# Minibinder substitutions against a bacterial copper-binding protein

The target was a copper-binding protein from Pseudomonadota, possibly represented here by a single domain.

Target sequence: MKKILWLGLIGFLSMGLTGASVAQEPPVSATGVVQQVKPEQQKVKIDHDPIPALGWPAMSMYFRVKDKTVLEGVSPGDKVRFEMKKDAKGLAITRIEKAAK

Starting binder, a 70-residue minibinder: SPEEEKRARMKRLAESAAEYVAGRKPAPSAMFAYMSEEQILDIVEDAREEGVVSDEFVERVRRIIRERVQ

Backbone model:
Amino acid sequence: MKKILWLGLIGFLSMGLTGASVAQEPPVSATGVVQQVKPEQQKVKIDHDPIPALGWPAMSMYFRVKDKTVLEGVSPGDKVRFEMKKDAKGLAITRIEKAAK
Amino acid sequence: SPEEEKRARMKRLAESAAEYVAGRKPAPSAMFAYMSEEQILDIVEDAREEGVVSDEFVERVRRIIRERVQ
Repeated sequence: MKKILWLGLIGFLSMGLTGASVAQEPPVSATGVVQQVKPEQQKVKIDHDPIPALGWPAMSMYFRVKDKTVLEGVSPGDKVRFEMKKDAKGLAITRIEKAAK
Repeated sequence: SPEEEKRARMKRLAESAAEYVAGRKPAPSAMFAYMSEEQILDIVEDAREEGVVSDEFVERVRRIIRERVQ
């Protein structure tokens, strides 16, 4: 008799609410082509594709980076994928990866 | 042409940024809420460097930002 399995379904609802709801700042992912790198100012200019999560169209702008190590190996002309998180100063890039050409 | 579209987007973005700091509601206005004043100034300065807005336009944006802080 497998009637006991139905009692377990009620528990799933309460467990599904733990842990995830506190962090409301998931990273925002984007893609683009690097235009200029300013490591001493901790910023990078990217000609980025649309970022629907922010409601941003394609545009070229400077992004602040979390620290200058994020910019290691990044050069103008690189096609990249990058992630951003909001901190006390606003959005900052936390990671940049070169995309395959 | 892709270059003409890029320049037009840059100009619209700079104009929208100016309207935002002036307290207006450009479309899209919500995106500027994620930007610092430095990023807004960077947008406007890039547009000036590309020749799609004037030096006077940039000075007007700087003045508006300065007056908001006062």

The site comprised target L54, a loop containing W56 and P57, and strand residues M59, M61, Y62, K43 and K45. Binder L13, M31, Y34, M35 and Q39 covered its hydrophobic portion, while binder D42 and D46 paired with the lysines. None of these binders was made or assayed, and all structures and binding effects were computed. Each mutant was built from and compared with the incumbent, the best design up to that point.

## The hydrophobic patch around target W56

The first mutant combined K to R at position 6, R to Y at 9, M to R at 35 and D to R at 42. Predicted binding was greatly reduced, and no reliable complex emerged. Binder M35 had lain against target W56 and M61, and binder D42 had formed a salt bridge with target K43. Arginines would put charge on the hydrophobic patch and oppose the lysine, although neither effect was isolated.

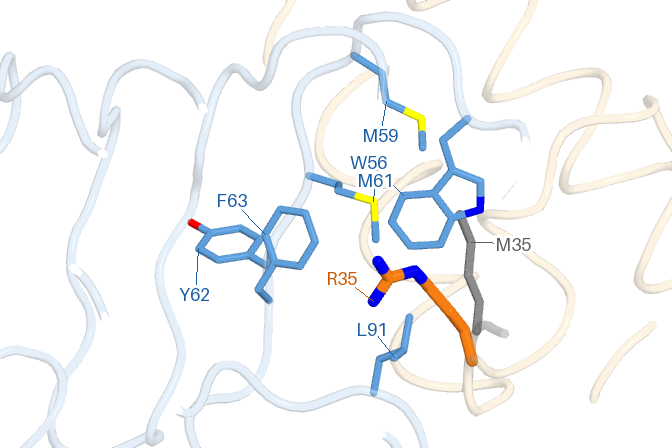
M to R at binder position 35, laid onto the earlier pose near target W56, M59 and M61, with the old side chain gray, the new one orange and target residues blue. The close-ups each come from a single predicted structure, whose polar contacts are dashed; the description keeps to bonds found in a majority of the models.

With L to R at position 13, P to D at 28, Y to F at 34 and M to H at 35, predicted binding was reduced. The mutant could not be placed with confidence. Binder L13 had contacted target M59, and binder Y34 target L54. The more polar residues at 13 and 35 may have suited their nonpolar partners poorly.

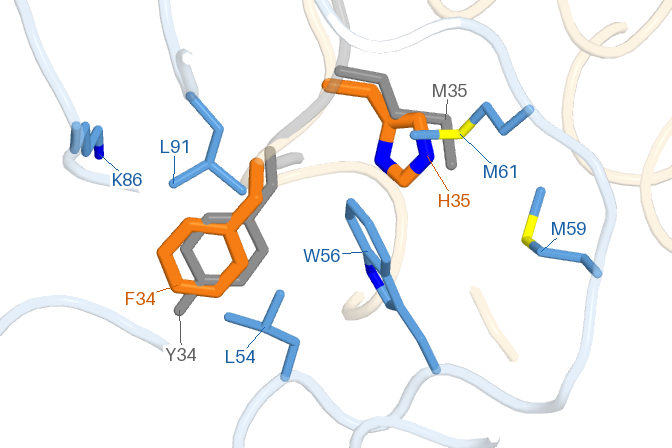
Y to F at binder position 34 and M to H at 35, near target L54, W56 and M61.

Substituting R to H at position 9, M to F at 31, Q to A at 39 and I to V at 43 reduced predicted binding and left the binding mode uncertain. Binder M31 had rested on target W56, P57 and M59, with a backbone hydrogen bond to W56. A rigid ring may have fitted there less well than flexible methionine, while the smaller residues at 39 and 43 offered less to target M61.

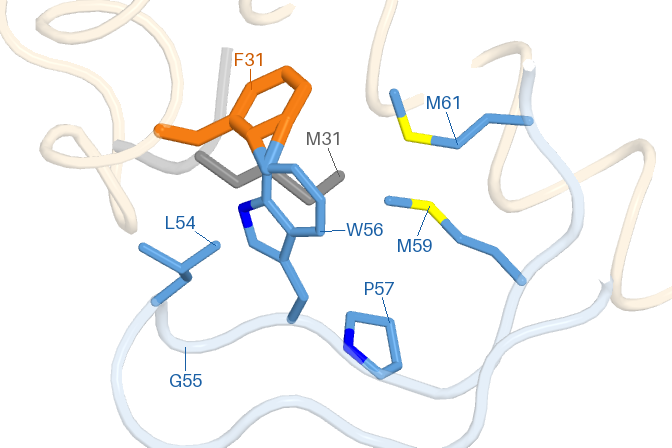
M to F at binder position 31, near target W56, P57 and M59.

The next mutant carried L to M at position 13, P to I at 28, Y to W at 34 and S to L at 36. Its predicted binding was also reduced, with no dependable placement. Binder S36 had only grazed target K89. All the new side chains were hydrophobic, so shape, perhaps the bulk of tryptophan near target L54, was a likelier problem than polarity.

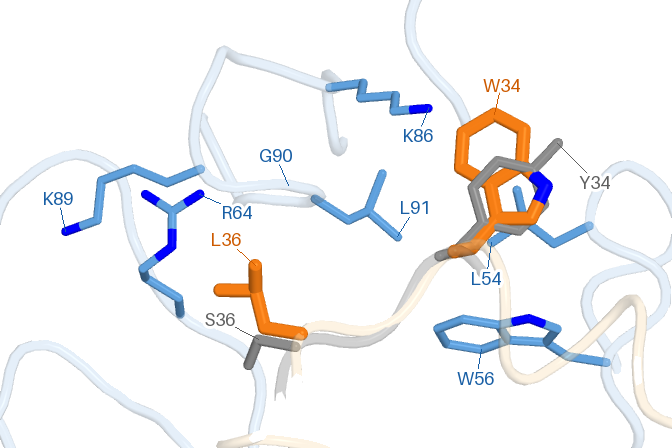
Y to W at binder position 34 and S to L at 36, near target L54, W56 and K89.

P to N at position 28, made alone, improved predicted binding. Neither residue held a stable contact with the target, so contacts did not explain the gain. Asparagine may have allowed this binder loop a more suitable conformation. The mutant became the incumbent.

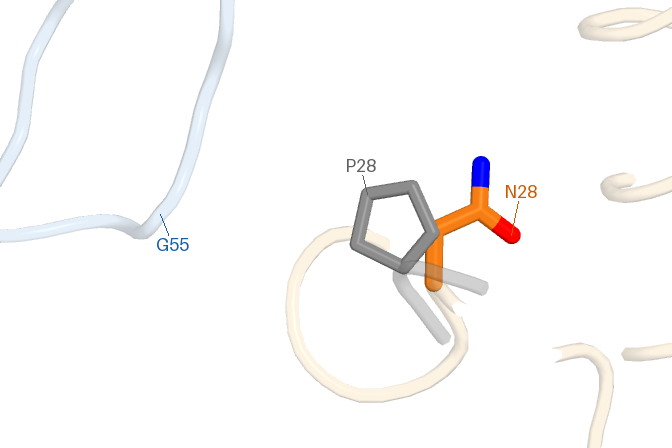
P to N at binder position 28, near target G55.

## The methionine strand and its surroundings

Together, L to F at position 13, M to P at 35, S to R at 36 and I to S at 43 greatly reduced predicted binding. No credible complex was obtained. Binder M35 had covered target W56 and M61, and in this incumbent binder I43 also lay against M61. Proline and serine would strip away much of that nonpolar cover, a plausible but unisolated cause.

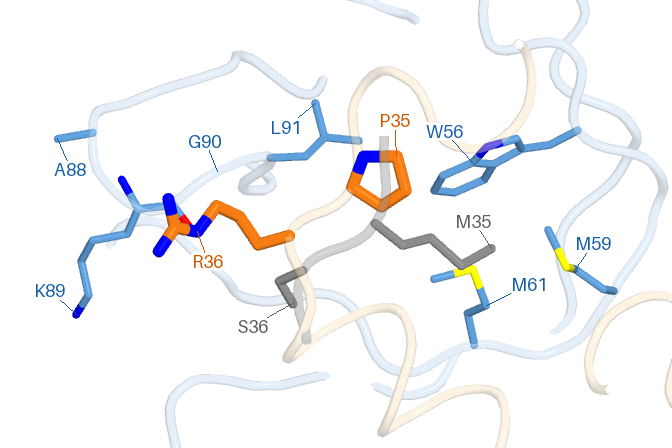
M to P at binder position 35 and S to R at 36, near target W56, M61 and K89.

L to I at position 13 left predicted binding essentially unchanged. Isoleucine sat against target M59, which leucine had only brushed in the incumbent, and binder R9 gained a hydrogen bond to the backbone of target A58. These additions brought no clear benefit, and the substitution was not kept.

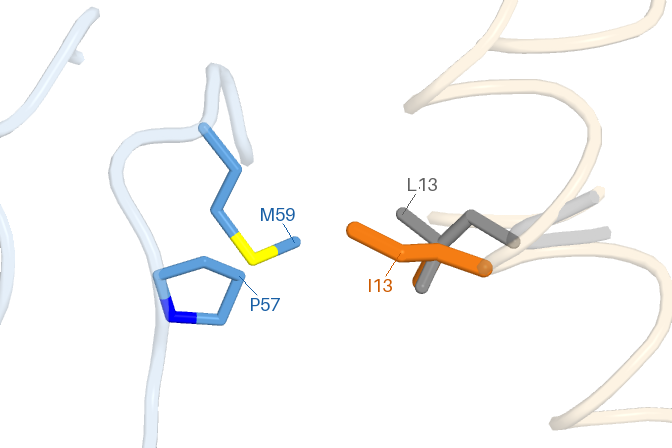
L to I at binder position 13, near target P57 and M59.

After S to P at position 29, predicted binding was likewise unchanged. Neither residue engaged the target consistently. Proline is often tolerated near the start of a helix, as here in the binder's second helix. The incumbent remained in place.

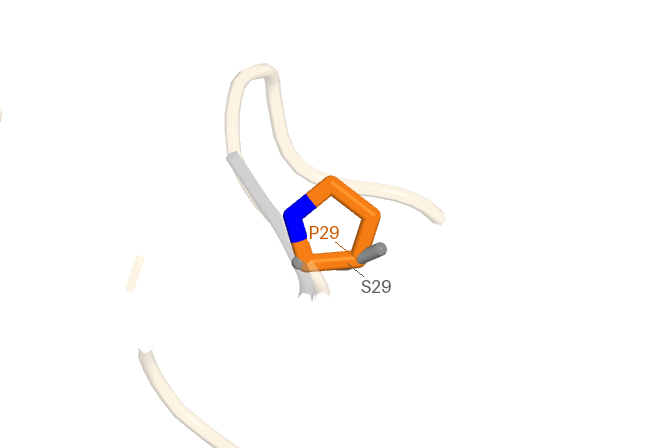
S to P at binder position 29, with no target residue close enough to be drawn.

Q to W at position 39 reduced predicted binding. Like glutamine, tryptophan hydrogen-bonded to the backbone of target Y62, and it also reached target W56, M61, F63 and L91. Binder D46 gained contact with Y62, and binder E50 paired with target K45. However, binder M31 lost its backbone hydrogen bond to W56, binder E38 its salt bridge to target K43, and binder D42 its contact with Y62. The large ring apparently made its contacts at the expense of others.

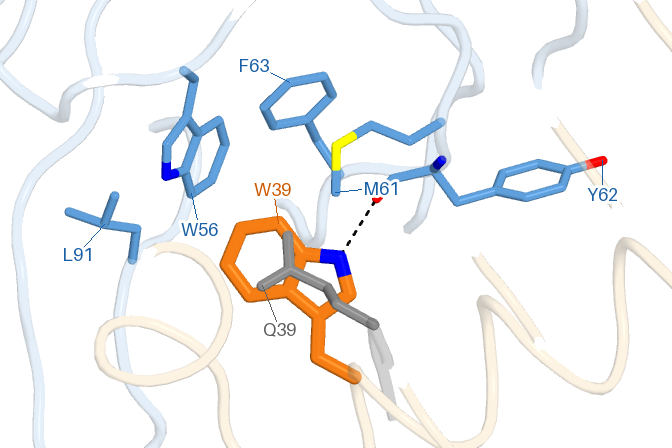
Q to W at binder position 39, near target W56, M61, Y62, F63 and L91.

Predicted binding was greatly reduced when M to G at position 31 was combined with I to T at 43 and D to R at 46. The mutant had no trustworthy placement. Glycine removed the side chain covering target W56, P57 and M59, threonine offered target M61 less nonpolar surface, and arginine replaced the acidic partner of target K45. Any of these could have contributed.

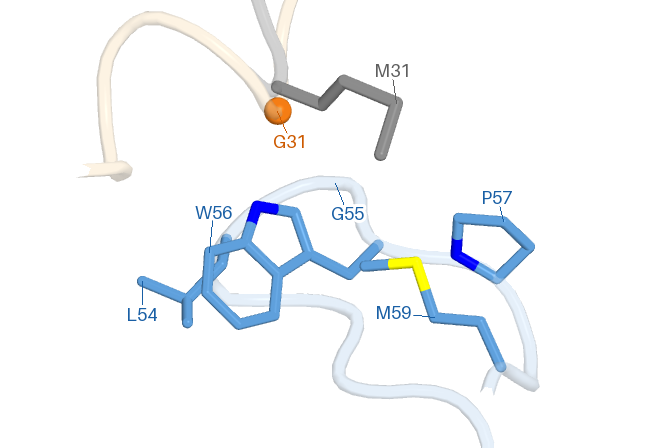
M to G at binder position 31, laid onto the earlier pose near target W56, P57 and M59.

## The flanks at target K86 and K45

A mutant with Y to L at position 34, Q to V at 39, V to L at 52 and V to A at 69 improved predicted binding and became the incumbent. Tyrosine had contacted target L54 and W56. Leucine kept W56, reached target K86 and L91, and formed a backbone-to-backbone hydrogen bond with L91. Binder S36 made a similar bond with target K89 and lay against it.

Meanwhile, binder M31 lost its hydrogen bond to W56, binder V39 made only light contact where glutamine had bonded to target Y62, and positions 52 and 69 had no lasting contacts. The smaller leucine may have let the binder settle toward L91, but it was not tested alone.

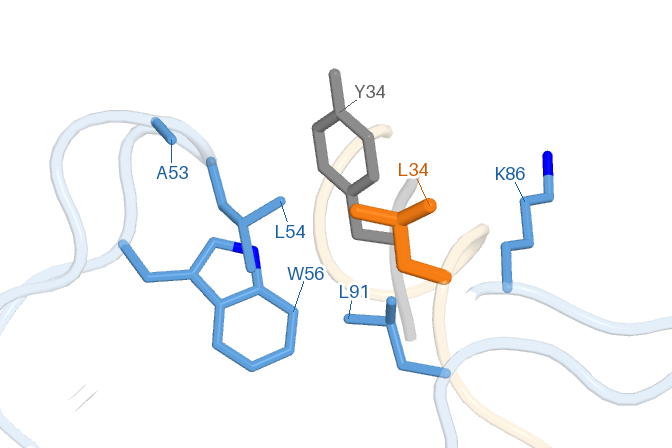
Y to L at binder position 34, near target L54, W56, K86 and L91.

D to E at position 46 reduced predicted binding. Glutamate preserved the salt bridge with target K45 and added contact with target Y62, so the contacts did not account for the loss. The longer side chain may have paired less comfortably at this spacing.

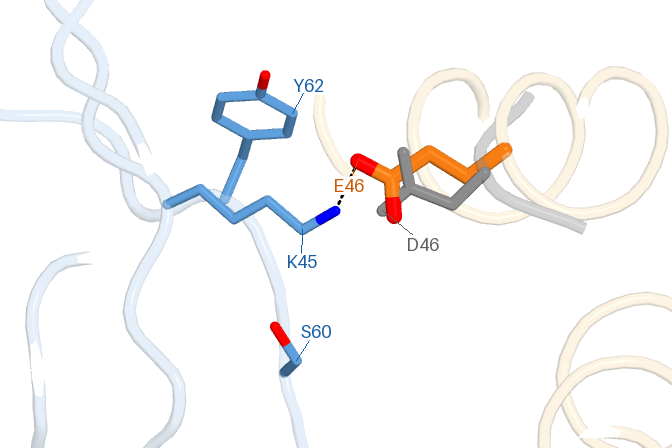
D to E at binder position 46, near target K45, S60 and Y62.

Combining L to D at position 34, M to F at 35 and D to M at 42 greatly reduced predicted binding, and the complex was no longer well defined. Aspartate put a charge where leucine had met target W56 and L91, and phenylalanine changed the shape presented to W56 and M61. Methionine could not maintain the salt bridge to target K43. Their separate effects were unresolved.

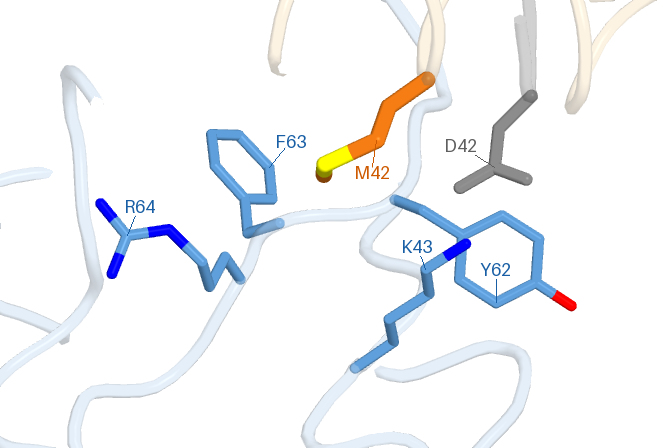
D to M at binder position 42, near target K43, Y62 and R64.

## The loop around target P57 and the supporting helices

E to A at position 4, K to R at 6 and L to I at 13 together improved predicted binding, and all were carried forward. Isoleucine again sat more firmly on target M59. Binder R9 contacted target P57 and hydrogen-bonded to the A58 backbone, and binder I43 gained contact with target M61, while binder S36 lost its hold on target K89. Positions 4 and 6 had no persistent contacts. Since isoleucine alone had been neutral earlier, the gain may have depended on its companions or on the altered incumbent.

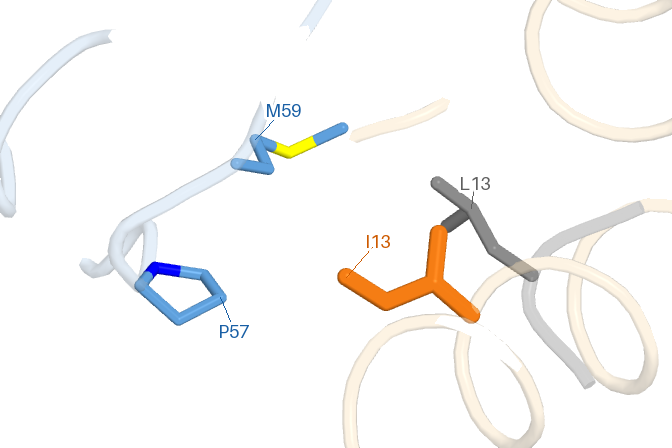
L to I at binder position 13, beside target P57 and M59.

With I to F at position 65, predicted binding was about unchanged, and the incumbent stood. This position in the binder's fourth helix did not engage the target with either residue. Binder L34 lost contact with target L91 at no evident cost.

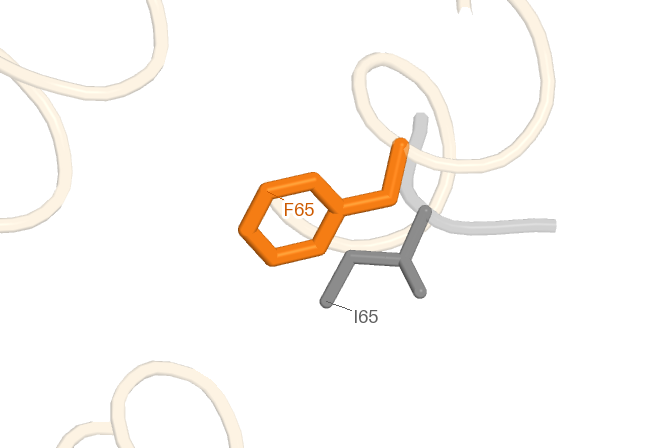
I to F at binder position 65, with no target residue close enough to be drawn.

The set of M to I at position 10, E to K at 45, V to I at 58 and E to R at 59 greatly reduced predicted binding. None of these binder positions had stable target contacts before or after, and the loss of binder I43 from target M61 explained little. The charge reversals may have disfavored the lysine-bearing site, or the substitutions may have disturbed the binder's fold.

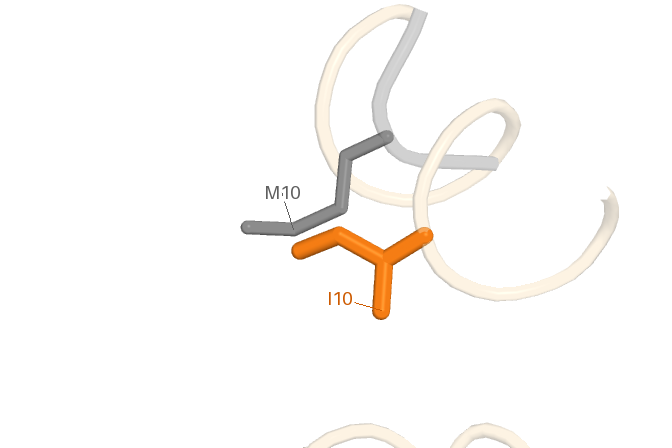
M to I at binder position 10, with no target residue close enough to be drawn.

F to L at position 57 left predicted binding roughly unchanged and was not retained. Neither residue had a steady partner on the target. Binder S36 regained its backbone bond with target K89, whereas binder E38 released target K43 and binder I43 left target M61. These shifts may have offset one another.

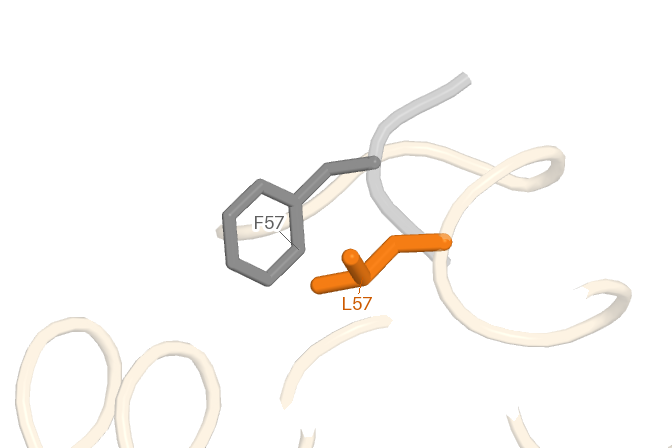
F to L at binder position 57, with no target residue close enough to be drawn.

S to P at position 29, applied to the current incumbent, improved predicted binding and was kept. Proline still made no stable target contact, but neighboring binder N28 gained a hydrogen bond to the backbone of target G55. Proline may have steadied the adjoining loop, a benefit that apparently depended on substitutions acquired since its neutral first test.

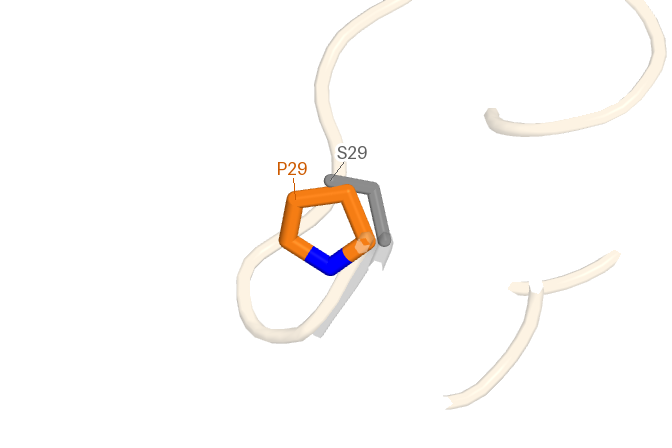
S to P at binder position 29, with no target residue close enough to be drawn.

## The interface as a whole

This mutant was the best overall, with a confidently modelled interface and greatly improved predicted binding over the starting binder.

Final binder: SPEAERRARMKRIAESAAEYVAGRKPANPAMFALMSEEVILDIVEDAREEGLVSDEFVERVRRIIRERAQ

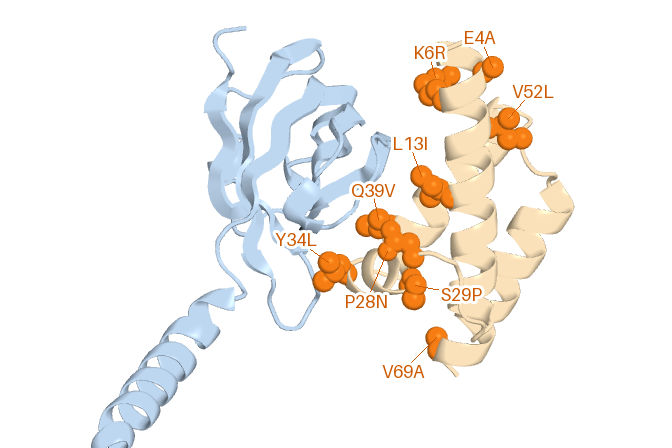
The whole final complex, with the target pale blue, the binder pale orange and side chains that differ from the start as orange spheres.

The predictions favored medium-sized nonpolar side chains over target W56, M59 and M61, supplied by binder I13, M31, L34, M35 and I43, with binder V39 against target Y62. They also favored acids opposite the target's lysines: binder E38 and D42 for K43, and binder D46, in preference to glutamate, for K45. At the rim, binder R9 and N28 hydrogen-bonded to the backbone of target A58 and G55, and binder P29 helped indirectly.

The predictions disfavored tryptophan at binder position 39. They also disfavored mutants that replaced binder M31 or M35, put charge on the hydrophobic patch, or exchanged acids for basic residues, although that evidence came only from combined substitutions. Additional contacts did not by themselves improve predicted binding.